User: The target is the DUF2247 family protein from Gammaproteobacteria, and the binder is an 86-residue minibinder. Which surface of the target does the binder cover?
Target sequence: MTPIEILRKLDLLCWSVIFFGFRKGWVSRKDLSGYALYLLNNGSNDEGVALIASAENLEDEELLSLISSQIETVDDALDIEKWRLANLIQISELNANEQMKVNRLQEVYANFGYPEDMASCSIYSQDKVDPLVAMMEVIAQLRVKLDRQINSSQGSQNVSEH
Starting binder: SEEKKKRKAFKKKLRELLKSITPEELKSKKARNIAGFISTLLEEAEKKDKAEDGDGDEPPEIDEKNLDNYLRVAERLLRRFRKSLQ

Predicted structure:
Amino acid sequence: MTPIEILRKLDLLCWSVIFFGFRKGWVSRKDLSGYALYLLNNGSNDEGVALIASAENLEDEELLSLISSQIETVDDALDIEKWRLANLIQISELNANEQMKVNRLQEVYANFGYPEDMASCSIYSQDKVDPLVAMMEVIAQLRVKLDRQINSSQGSQNVSEH
Amino acid sequence: SEEKKKRKAFKKKLRELLKSITPEELKSKKARNIAGFISTLLEEAEKKDKAEDGDGDEPPEIDEKNLDNYLRVAERLLRRFRKSLQ
């Protein structure tokens, strides 16, 4: 599964996450169309969402404008954490040997700016923890954190649970 | 099946909507985008037909329970576009 497919499966997608990923090249036009159709399928009658469903017929600048207009709140730190989690889960699900997973893990560590909670994922770590074991601990912590925040957002207004 | 009959009627209504869009209206980018949405819905219904025949490799995104909602959104988009021309 791709990282965006993992986010969709975990119910972690929102327009802010989509906008961040689209600017990074992580979200395809088919992904945009699929998410828009999913929202229409779940009761949306928003005209902007309907137009995004035709993403393959739109220019990038128009798509960015339409997606941006759907965003109610922006939390770049939260969006980055969602994408990082999806990349780590993808590694854990790869049908690959451990060295290939470790190499991919180092790329994710660097690409997301050497986050402090991944220090034991580094092959240069001095704490003698297996990088893939450390990765699984990071995944578990991120899932708890993000699941709490998502439940809070879906169930209540103005509730923060960091 | 009953779902297949509903999907056939849905596709027919979408094709009628698409044909109703004039070449003059298609000079507008907004009308072209609406036509794109209608065409996307038709393509998704075709994926569903192929999936039932075991011939498609892409899963459809549409839900048969929401065909009326998709159609209402398409009709509203066109109606509001045409009203804005007056």
């Amino acid at each position: 599964m791709t990282p965006i497919e993992i986010l969709r499966k975990l119910d972690l997608l929102c327009w802010s996450v989509i906008f961040f990923g689209f600017r990074k090249g992580w979200v395809s036009r088919k992904d945009l169309s699929g998410y828009a159709l999913y929202l229409l399928n779940n009761g949306s009658n928003d005209e902007g969402v309907a137009l995004i469903a035709s993403a393959e017929n739109l220019e990038d600048e128009e798509l960015l404008s339409l997606i941006s207009s759907q965003i109610e709140t922006v939390d770049d730190a939260l969006d980055i954490e969602k994408w990082r989690l999806a990349n780590l889960i993808q590694i854990s699900e790869l049908n690959a040997n451990e060295q290939m997973k470790v190499n991919r893990l180092q790329e994710v560590y660097a690409n997301f700016g050497y986050p402090e909670d991944m220090a034991s994922c580094s092959i240069y770590s001095q704490d003698k923890v297996d990088p893939l074991v450390a990765m699984m601990e990071v995944i578990a912590q991120l899932r708890v954190k993000l699941d709490r925040q998502i439940n809070s957002s879906q169930g209540s207004q103005n509730v923060s649970e960091h | 099946s009953e779902e297949k009959k509903k999907r056939k009627a849905f596709k027919k209504k979408l094709r009628e909507l698409l044909k109703s869009i004039t070449p003059e209206e298609l000079k507008s980018k907004k009308a072209r985008n609406i036509a794109g949405f209608i065409s996307t819905l038709l393509e998704e219904a075709e994926k569903k037909d192929k999936a039932e025949d075991g011939d498609g490799d892409e899963p459809p995104e549409i839900d048969e329970k929401n065909l009326d909602n998709y159609l209402r959104v398409a009709e509203r988009l066109l109606r509001r576009f045409r009203k804005s021309l007056q």

Reply: It covers a mostly helical face of the target. Leu37, Leu40 and Leu51 give it greasy patches, with Ala50 and Ala53 alongside. Around them lie a polar stretch from Asn41 to Asn45 and several charges: Arg8 and Lys30 are positive, while Glu47, Glu59 and Glu62 are negative. The binder meets this face with its third helix, its fourth helix and the loop between them. Every structure and every verdict on binding here comes from computation, not from an experiment.

User: We are deciding which designs to keep. In Y70F/R80H, both positions are on the binder's helix 4. Tyr70 packs on the target's Leu40 and Asn41 and hydrogen-bonds to Asn41; Arg80 packs on Glu47 and forms a salt bridge with it. Should this variant bind worse than the starting design?

Reply: No, it is predicted to bind far better, so both substitutions are carried forward. Phe70 still packs on Leu40 and Asn41 without the hydrogen bond, and His80 swaps the salt bridge for a hydrogen bond to Glu47. Losing a polar hydroxyl beside Leu40 may help, but the pair can't be split to say which substitution matters.

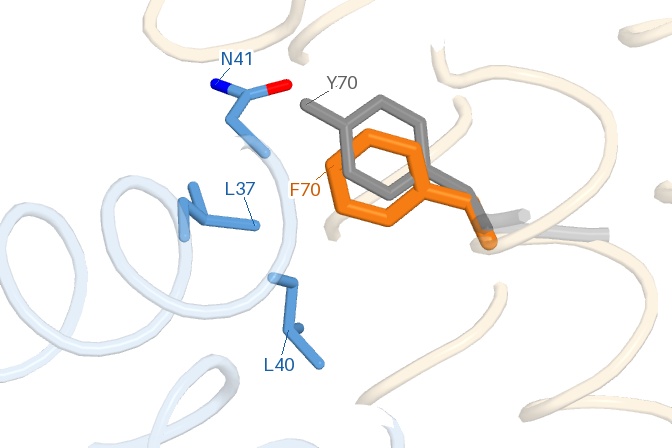
Y70F beside the target's Leu37, Leu40 and Asn41, with the old side chain in gray, the new one in orange and the target's residues in blue. Only one of the repeated predictions is pictured each time, with dashes for its possible hydrogen bonds; the description keeps to bonds found in a majority of the models.

User: R76Y, also on helix 4: good idea or bad idea? Arg76 hydrogen-bonds to the backbone of the target's Asn45, packs on Asn45 and Glu47, and forms a salt bridge with Glu47.

Reply: Bad idea; predicted binding drops sharply, and the running best keeps Arg76. Tyr76 makes no steady contact with the target, and the binder's Lys29 also loses its salt bridge to Glu59. The likely reason is charge: a neutral tyrosine can't pair with Glu47 as arginine does.

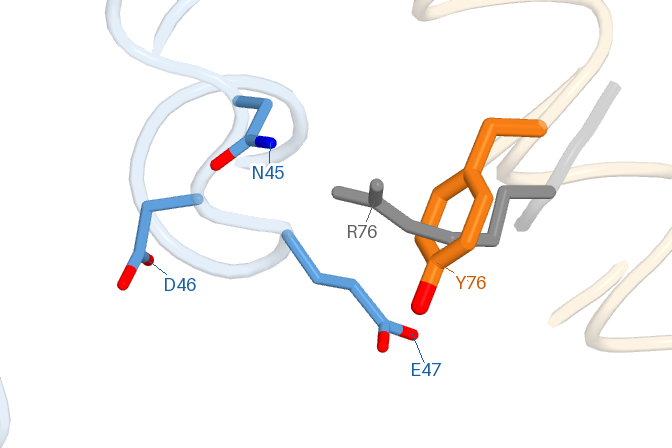
R76Y beside the target's Asn45, Asp46 and Glu47.

User: Does F70I reduce the binder's affinity? In the running best, Phe70 packs on the target's Leu40 and Asn41.

Reply: No, it is predicted to raise it, by a clear margin, and Ile70 is carried forward. Ile70 packs on Leu40 alone, while the binder's Ile62 now reaches Leu37. Asn69 loses its hydrogen bond to the backbone of Leu40. A compact aliphatic side chain may simply suit Leu40 better than a ring, though the contact changes are mixed.

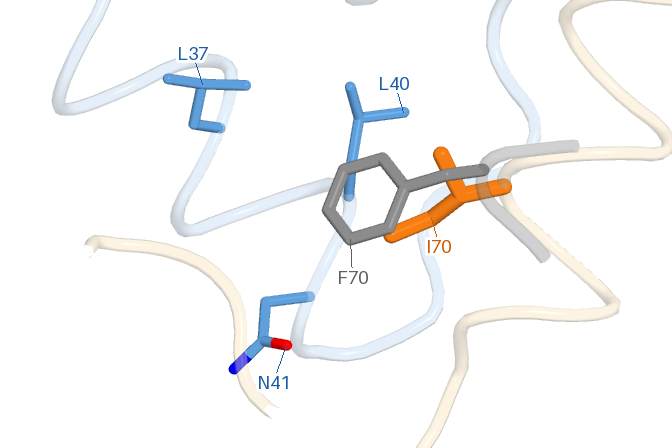
F70I beside the target's Leu37, Leu40 and Asn41.

User: If we introduced E58L/I70A, should we expect improvement? Glu58, in the loop, forms a salt bridge with the target's Lys30, and Ile70 packs on Leu40.

Reply: No, expect a large decline; the running best is unchanged. Leu58 has only marginal contact with Lys30, and Ala70 has no steady contact at all. One substitution removes a charge pair and the other shrinks a greasy side chain, so either or both could be to blame.

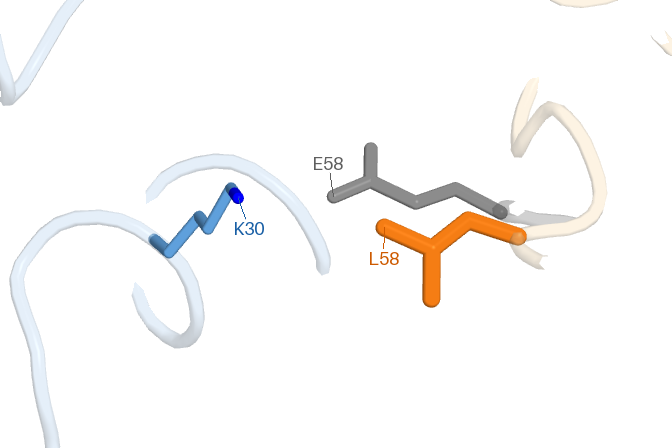
E58L beside the target's Lys30.

User: Is binding impaired by D63E? Asp63 sits in the loop, where its backbone hydrogen-bonds to the target's Asn41.

Reply: Yes, it is predicted to be impaired, so Asp63 stays. Glu63 keeps that backbone hydrogen bond and even packs on Asn41, but two helix 3 contacts disappear: Lys29 packing on Glu62 and Thr40 packing on Leu37. The longer side chain may be harder to fit here, though the contacts don't settle it.

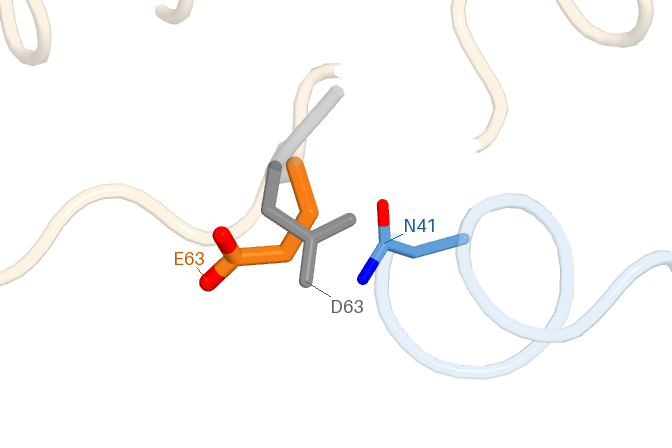
D63E beside the target's Asn41.

User: Would N33K hurt how the binder sticks? On helix 3, Asn33 packs on the target's Leu58 and hydrogen-bonds to Glu62.

Reply: No, it's predicted to have no real effect, and the running best keeps Asn33. Lys33 still packs on Leu58, and it both packs on Glu62 and forms a salt bridge with it. One polar link to Glu62 seems to stand in for another.

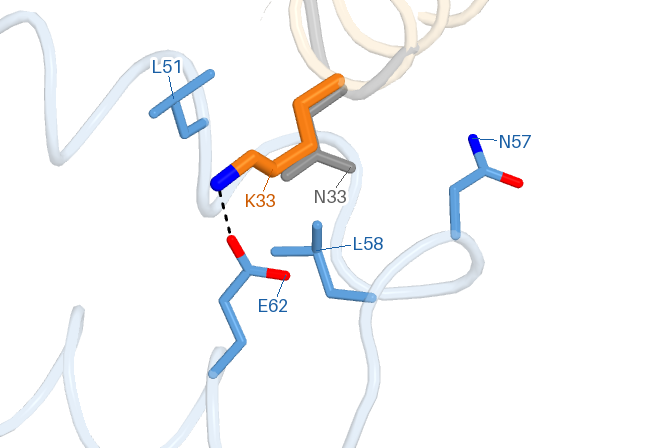
N33K beside the target's Leu51, Asn57, Leu58 and Glu62.

User: Next is K30E/N33K, both on helix 3. The binder's Lys30 has no steady contact with the target, while Asn33 packs on Leu58 and hydrogen-bonds to Glu62. Should this variant bind worse than the running best?

Reply: No, about the same is predicted, and the running best stands. Glu30 still touches nothing steadily, and Lys33 packs only on Leu58. Lys29 loses both its packing and its salt bridge with Glu62. Those losses would suggest weaker binding, so the contacts don't explain the even result.

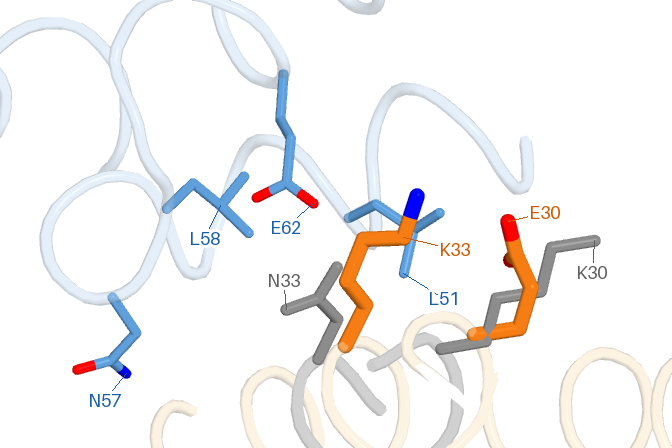
N33K and K30E beside the target's Leu51, Asn57, Leu58 and Glu62.

User: N66S, in the loop: good or bad for binding? Asn66 hydrogen-bonds to the backbone of the target's Asn41 and packs on Asn41.

Reply: Bad; binding is predicted to drop, and Asn66 stays. Ser66 keeps both kinds of contact with Asn41, but nearby Glu61 no longer packs on Gly34, nor Ile62 on Leu37. Serine is smaller, which may leave this stretch less well supported.

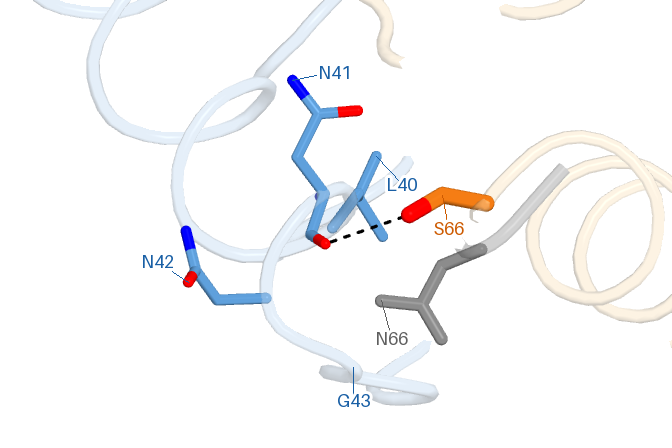
N66S beside the target's Leu40, Asn41, Asn42 and Gly43.

User: Does K29R/F37H reduce affinity? Both are on helix 3. Lys29 forms salt bridges with the target's Glu59 and Glu62 and packs on Glu62; Phe37 packs on Leu40, Ala50 and Ala53.

Reply: Yes, a large reduction is predicted, and the running best is unchanged. Neither new side chain can be placed with confidence, so there are no new contacts to read. Histidine is more polar than phenylalanine and may suit a patch of leucine and alanines poorly, but this variant alone can't separate the two substitutions.

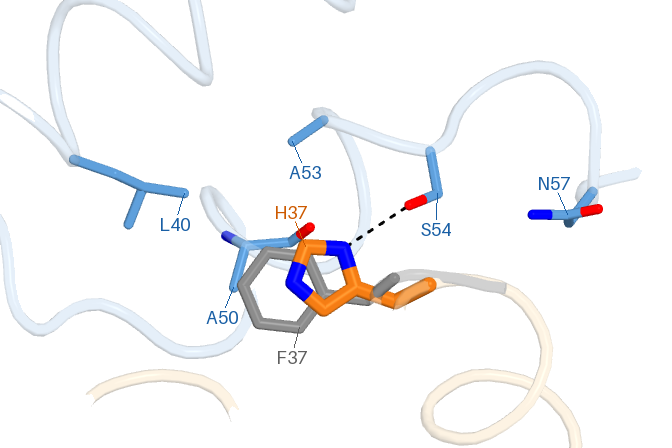
F37H beside the target's Leu40, Ala50, Ala53, Ser54 and Asn57.

User: If we introduced N69R on helix 4, should the binder improve? Asn69 makes only slight contact with the target's Asn45.

Reply: No, no meaningful change is expected, and Asn69 stays. Arg69 hydrogen-bonds to Asn45 and to the backbone of Leu40 and Ser44, and packs on Gly43 and Asn45. Meanwhile Lys29 loses its salt bridge to Glu62, and Glu61 its packing on Gly34. The gains and losses may cancel.

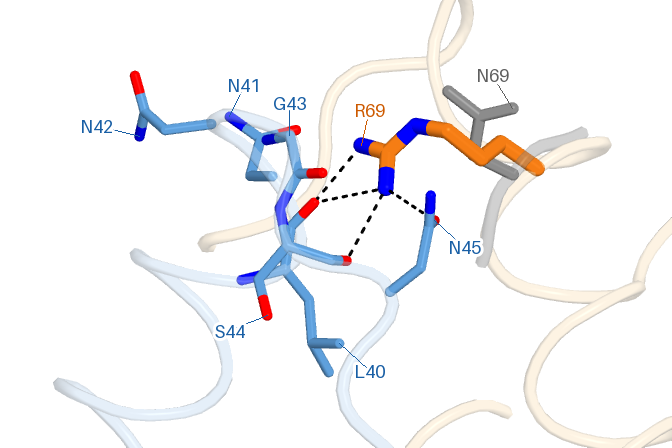
N69R beside the target's Leu40, Asn41, Asn42, Gly43, Ser44 and Asn45.

User: Is binding impaired by E58L/E61Q? Both are in the loop. Glu58 forms a salt bridge with the target's Lys30; Glu61 forms one with Arg8 and packs on Gly34 and Leu37.

Reply: Yes, it is predicted to be impaired, and both glutamates stay. Leu58 has no steady contact. Gln61 still packs on Leu37, and its backbone hydrogen-bonds to Asn41, but the link to Arg8 is gone. Two negative charges facing two positive ones have been lost, which probably matters, though the shares can't be divided.

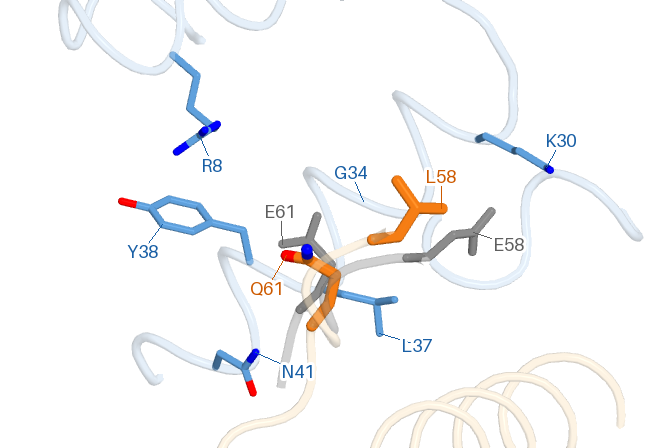
E61Q and E58L beside the target's Arg8, Lys30, Gly34, Leu37, Tyr38 and Asn41.

User: Would L77G hurt? On helix 4, Leu77 packs on the target's Glu47 and Leu51.

Reply: Yes, it's predicted to hurt badly, so Leu77 stays. Gly77 has no confidently modelled position against the target. Glycine has no side chain to cover Leu51, and it also tends to loosen a helix; either could contribute.

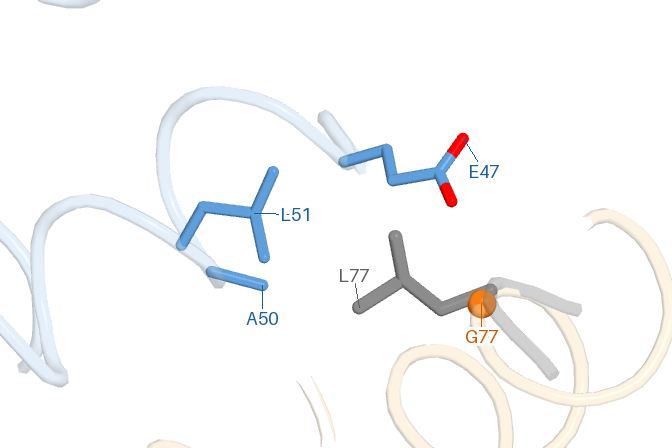
L77G beside the target's Glu47, Ala50 and Leu51.

User: And L77R, at the same spot, where Leu77 packs on Glu47 and Leu51? Should we expect it to bind worse than the running best?

Reply: Yes, far worse is the prediction, and Leu77 stays again. Arg77 can't be placed with confidence either. Glu47 might seem to invite a positive charge, but a charged side chain is probably a poor match for Leu51.

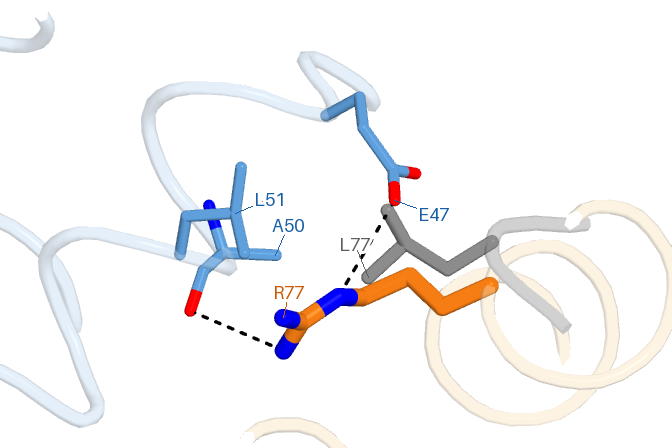
L77R beside the target's Glu47, Ala50 and Leu51.

User: I70Y: good idea or bad idea? Ile70 packs on the target's Leu40.

Reply: Bad idea; a large drop in binding is predicted, and Ile70 stays. Tyr70 packs on Leu40 and gains a hydrogen bond to Asn41, yet Thr40 and Ile62 both lose their packing on Leu37. The bulkier, more polar side chain may disturb the greasy contacts nearby, and the added hydrogen bond doesn't make up for it.

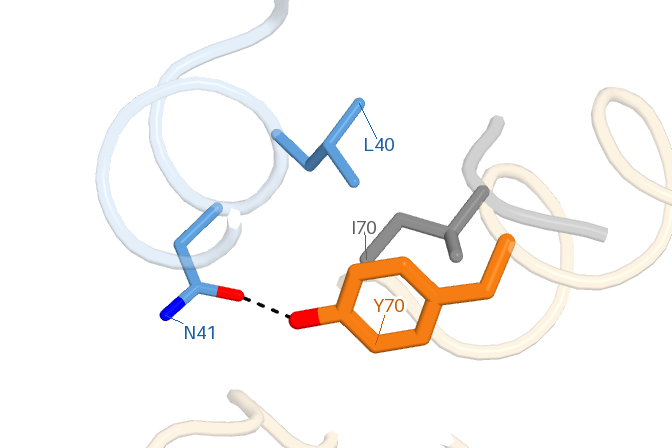
I70Y beside the target's Leu40 and Asn41.

User: Does G36Y/E61N reduce affinity? Gly36, on helix 3, only grazes the target's Ser54 and Asn57. Glu61 forms a salt bridge with Arg8 and packs on Gly34 and Leu37.

Reply: No, it is predicted to leave it as is, and the running best stands. Tyr36 packs on Asn57. Asn61 keeps Leu37 and gains a backbone hydrogen bond to Asn41, but loses Arg8. The tyrosine's added contact may offset the lost charge pair; the combined variant can't prove it.

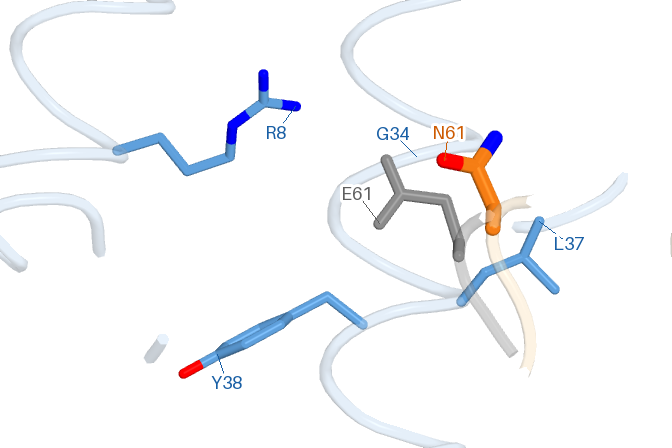
E61N beside the target's Arg8, Gly34, Leu37 and Tyr38.

User: If we introduced E61D alone, should we expect improvement? The old residue is the same Glu61, bound to Arg8 and packed on Gly34 and Leu37.

Reply: No, expect a decline; Glu61 stays. Asp61 packs on Leu37 and its backbone hydrogen-bonds to Asn41, but the salt bridge with Arg8 is lost. The charge is unchanged, so the shorter side chain is the likely problem.

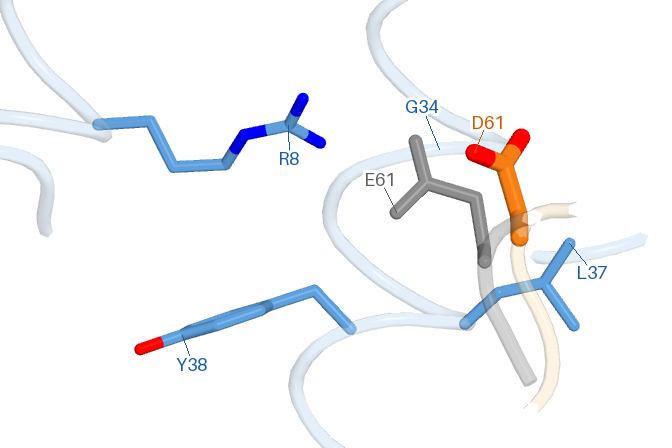
E61D beside the target's Arg8, Gly34, Leu37 and Tyr38.

User: Is binding impaired by K29R alone? Lys29 forms salt bridges with the target's Glu59 and Glu62 and packs on Glu62.

Reply: No, it's predicted to be preserved, and the running best keeps Lys29. Arg29 makes the same contacts, as expected when one positive side chain replaces another. This also makes F37H the likelier cause of the large loss in K29R/F37H, unless the two act together.

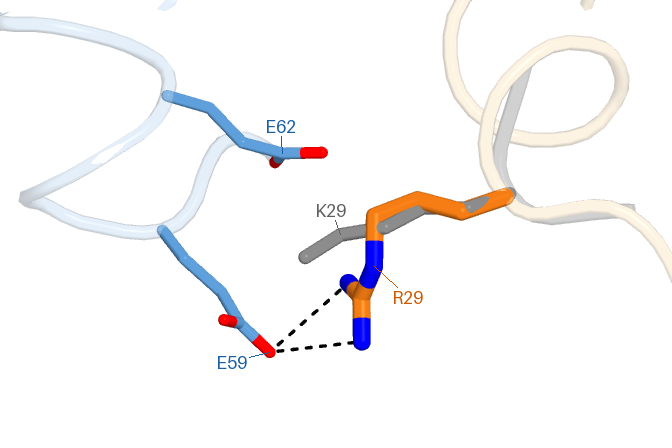
K29R beside the target's Glu59 and Glu62.

User: Which design is the overall best, then?

Reply: The one carrying Ile70 and His80, with everything else as at the start. It is predicted to bind far better than the starting design.
Final binder: SEEKKKRKAFKKKLRELLKSITPEELKSKKARNIAGFISTLLEEAEKKDKAEDGDGDEPPEIDEKNLDNILRVAERLLRHFRKSLQ

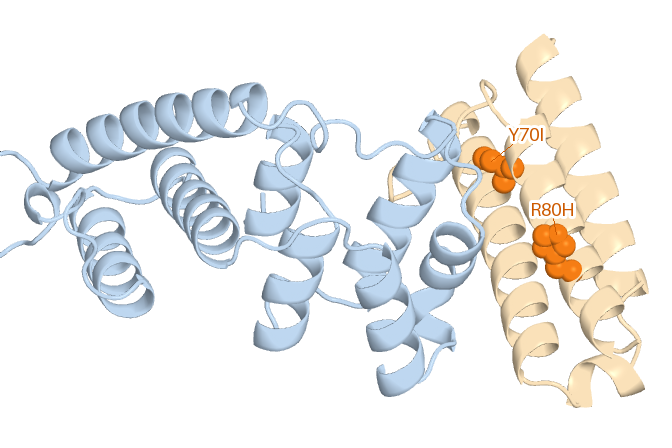
The whole final complex, with the target in pale blue, the binder in pale orange and the side chains that differ from the start as orange spheres.

User: So what does this target want from a binder?

Reply: The predictions favor greasy side chains over its leucines. Position 70 does best with isoleucine against Leu40; phenylalanine is second, and tyrosine is far worse. Position 77 needs leucine against Leu51, not glycine or arginine. Phe37 probably belongs over Leu40, Ala50 and Ala53, although histidine was only modelled there alongside K29R.

Charges should match at the rim. Arg76 suits Glu47 and the backbone of Asn45, and tyrosine fails there. Position 29 accepts lysine or arginine facing Glu59 and Glu62. Glu61 suits Arg8, and aspartate appears too short; asparagine held even only alongside G36Y. Glu58 is probably worth keeping opposite Lys30, but it changed only in pairs. His80 is acceptable near Glu47, its own share unknown.

Near Asn41, keep Asp63 and Asn66, since even the similar glutamate and serine are predicted to weaken binding. Positions 33 and 69 are more tolerant: lysine and arginine, respectively, change little. Above all, avoid trading a good greasy fit for an extra hydrogen bond, as I70Y does, and don't judge a substitution by its contact count alone.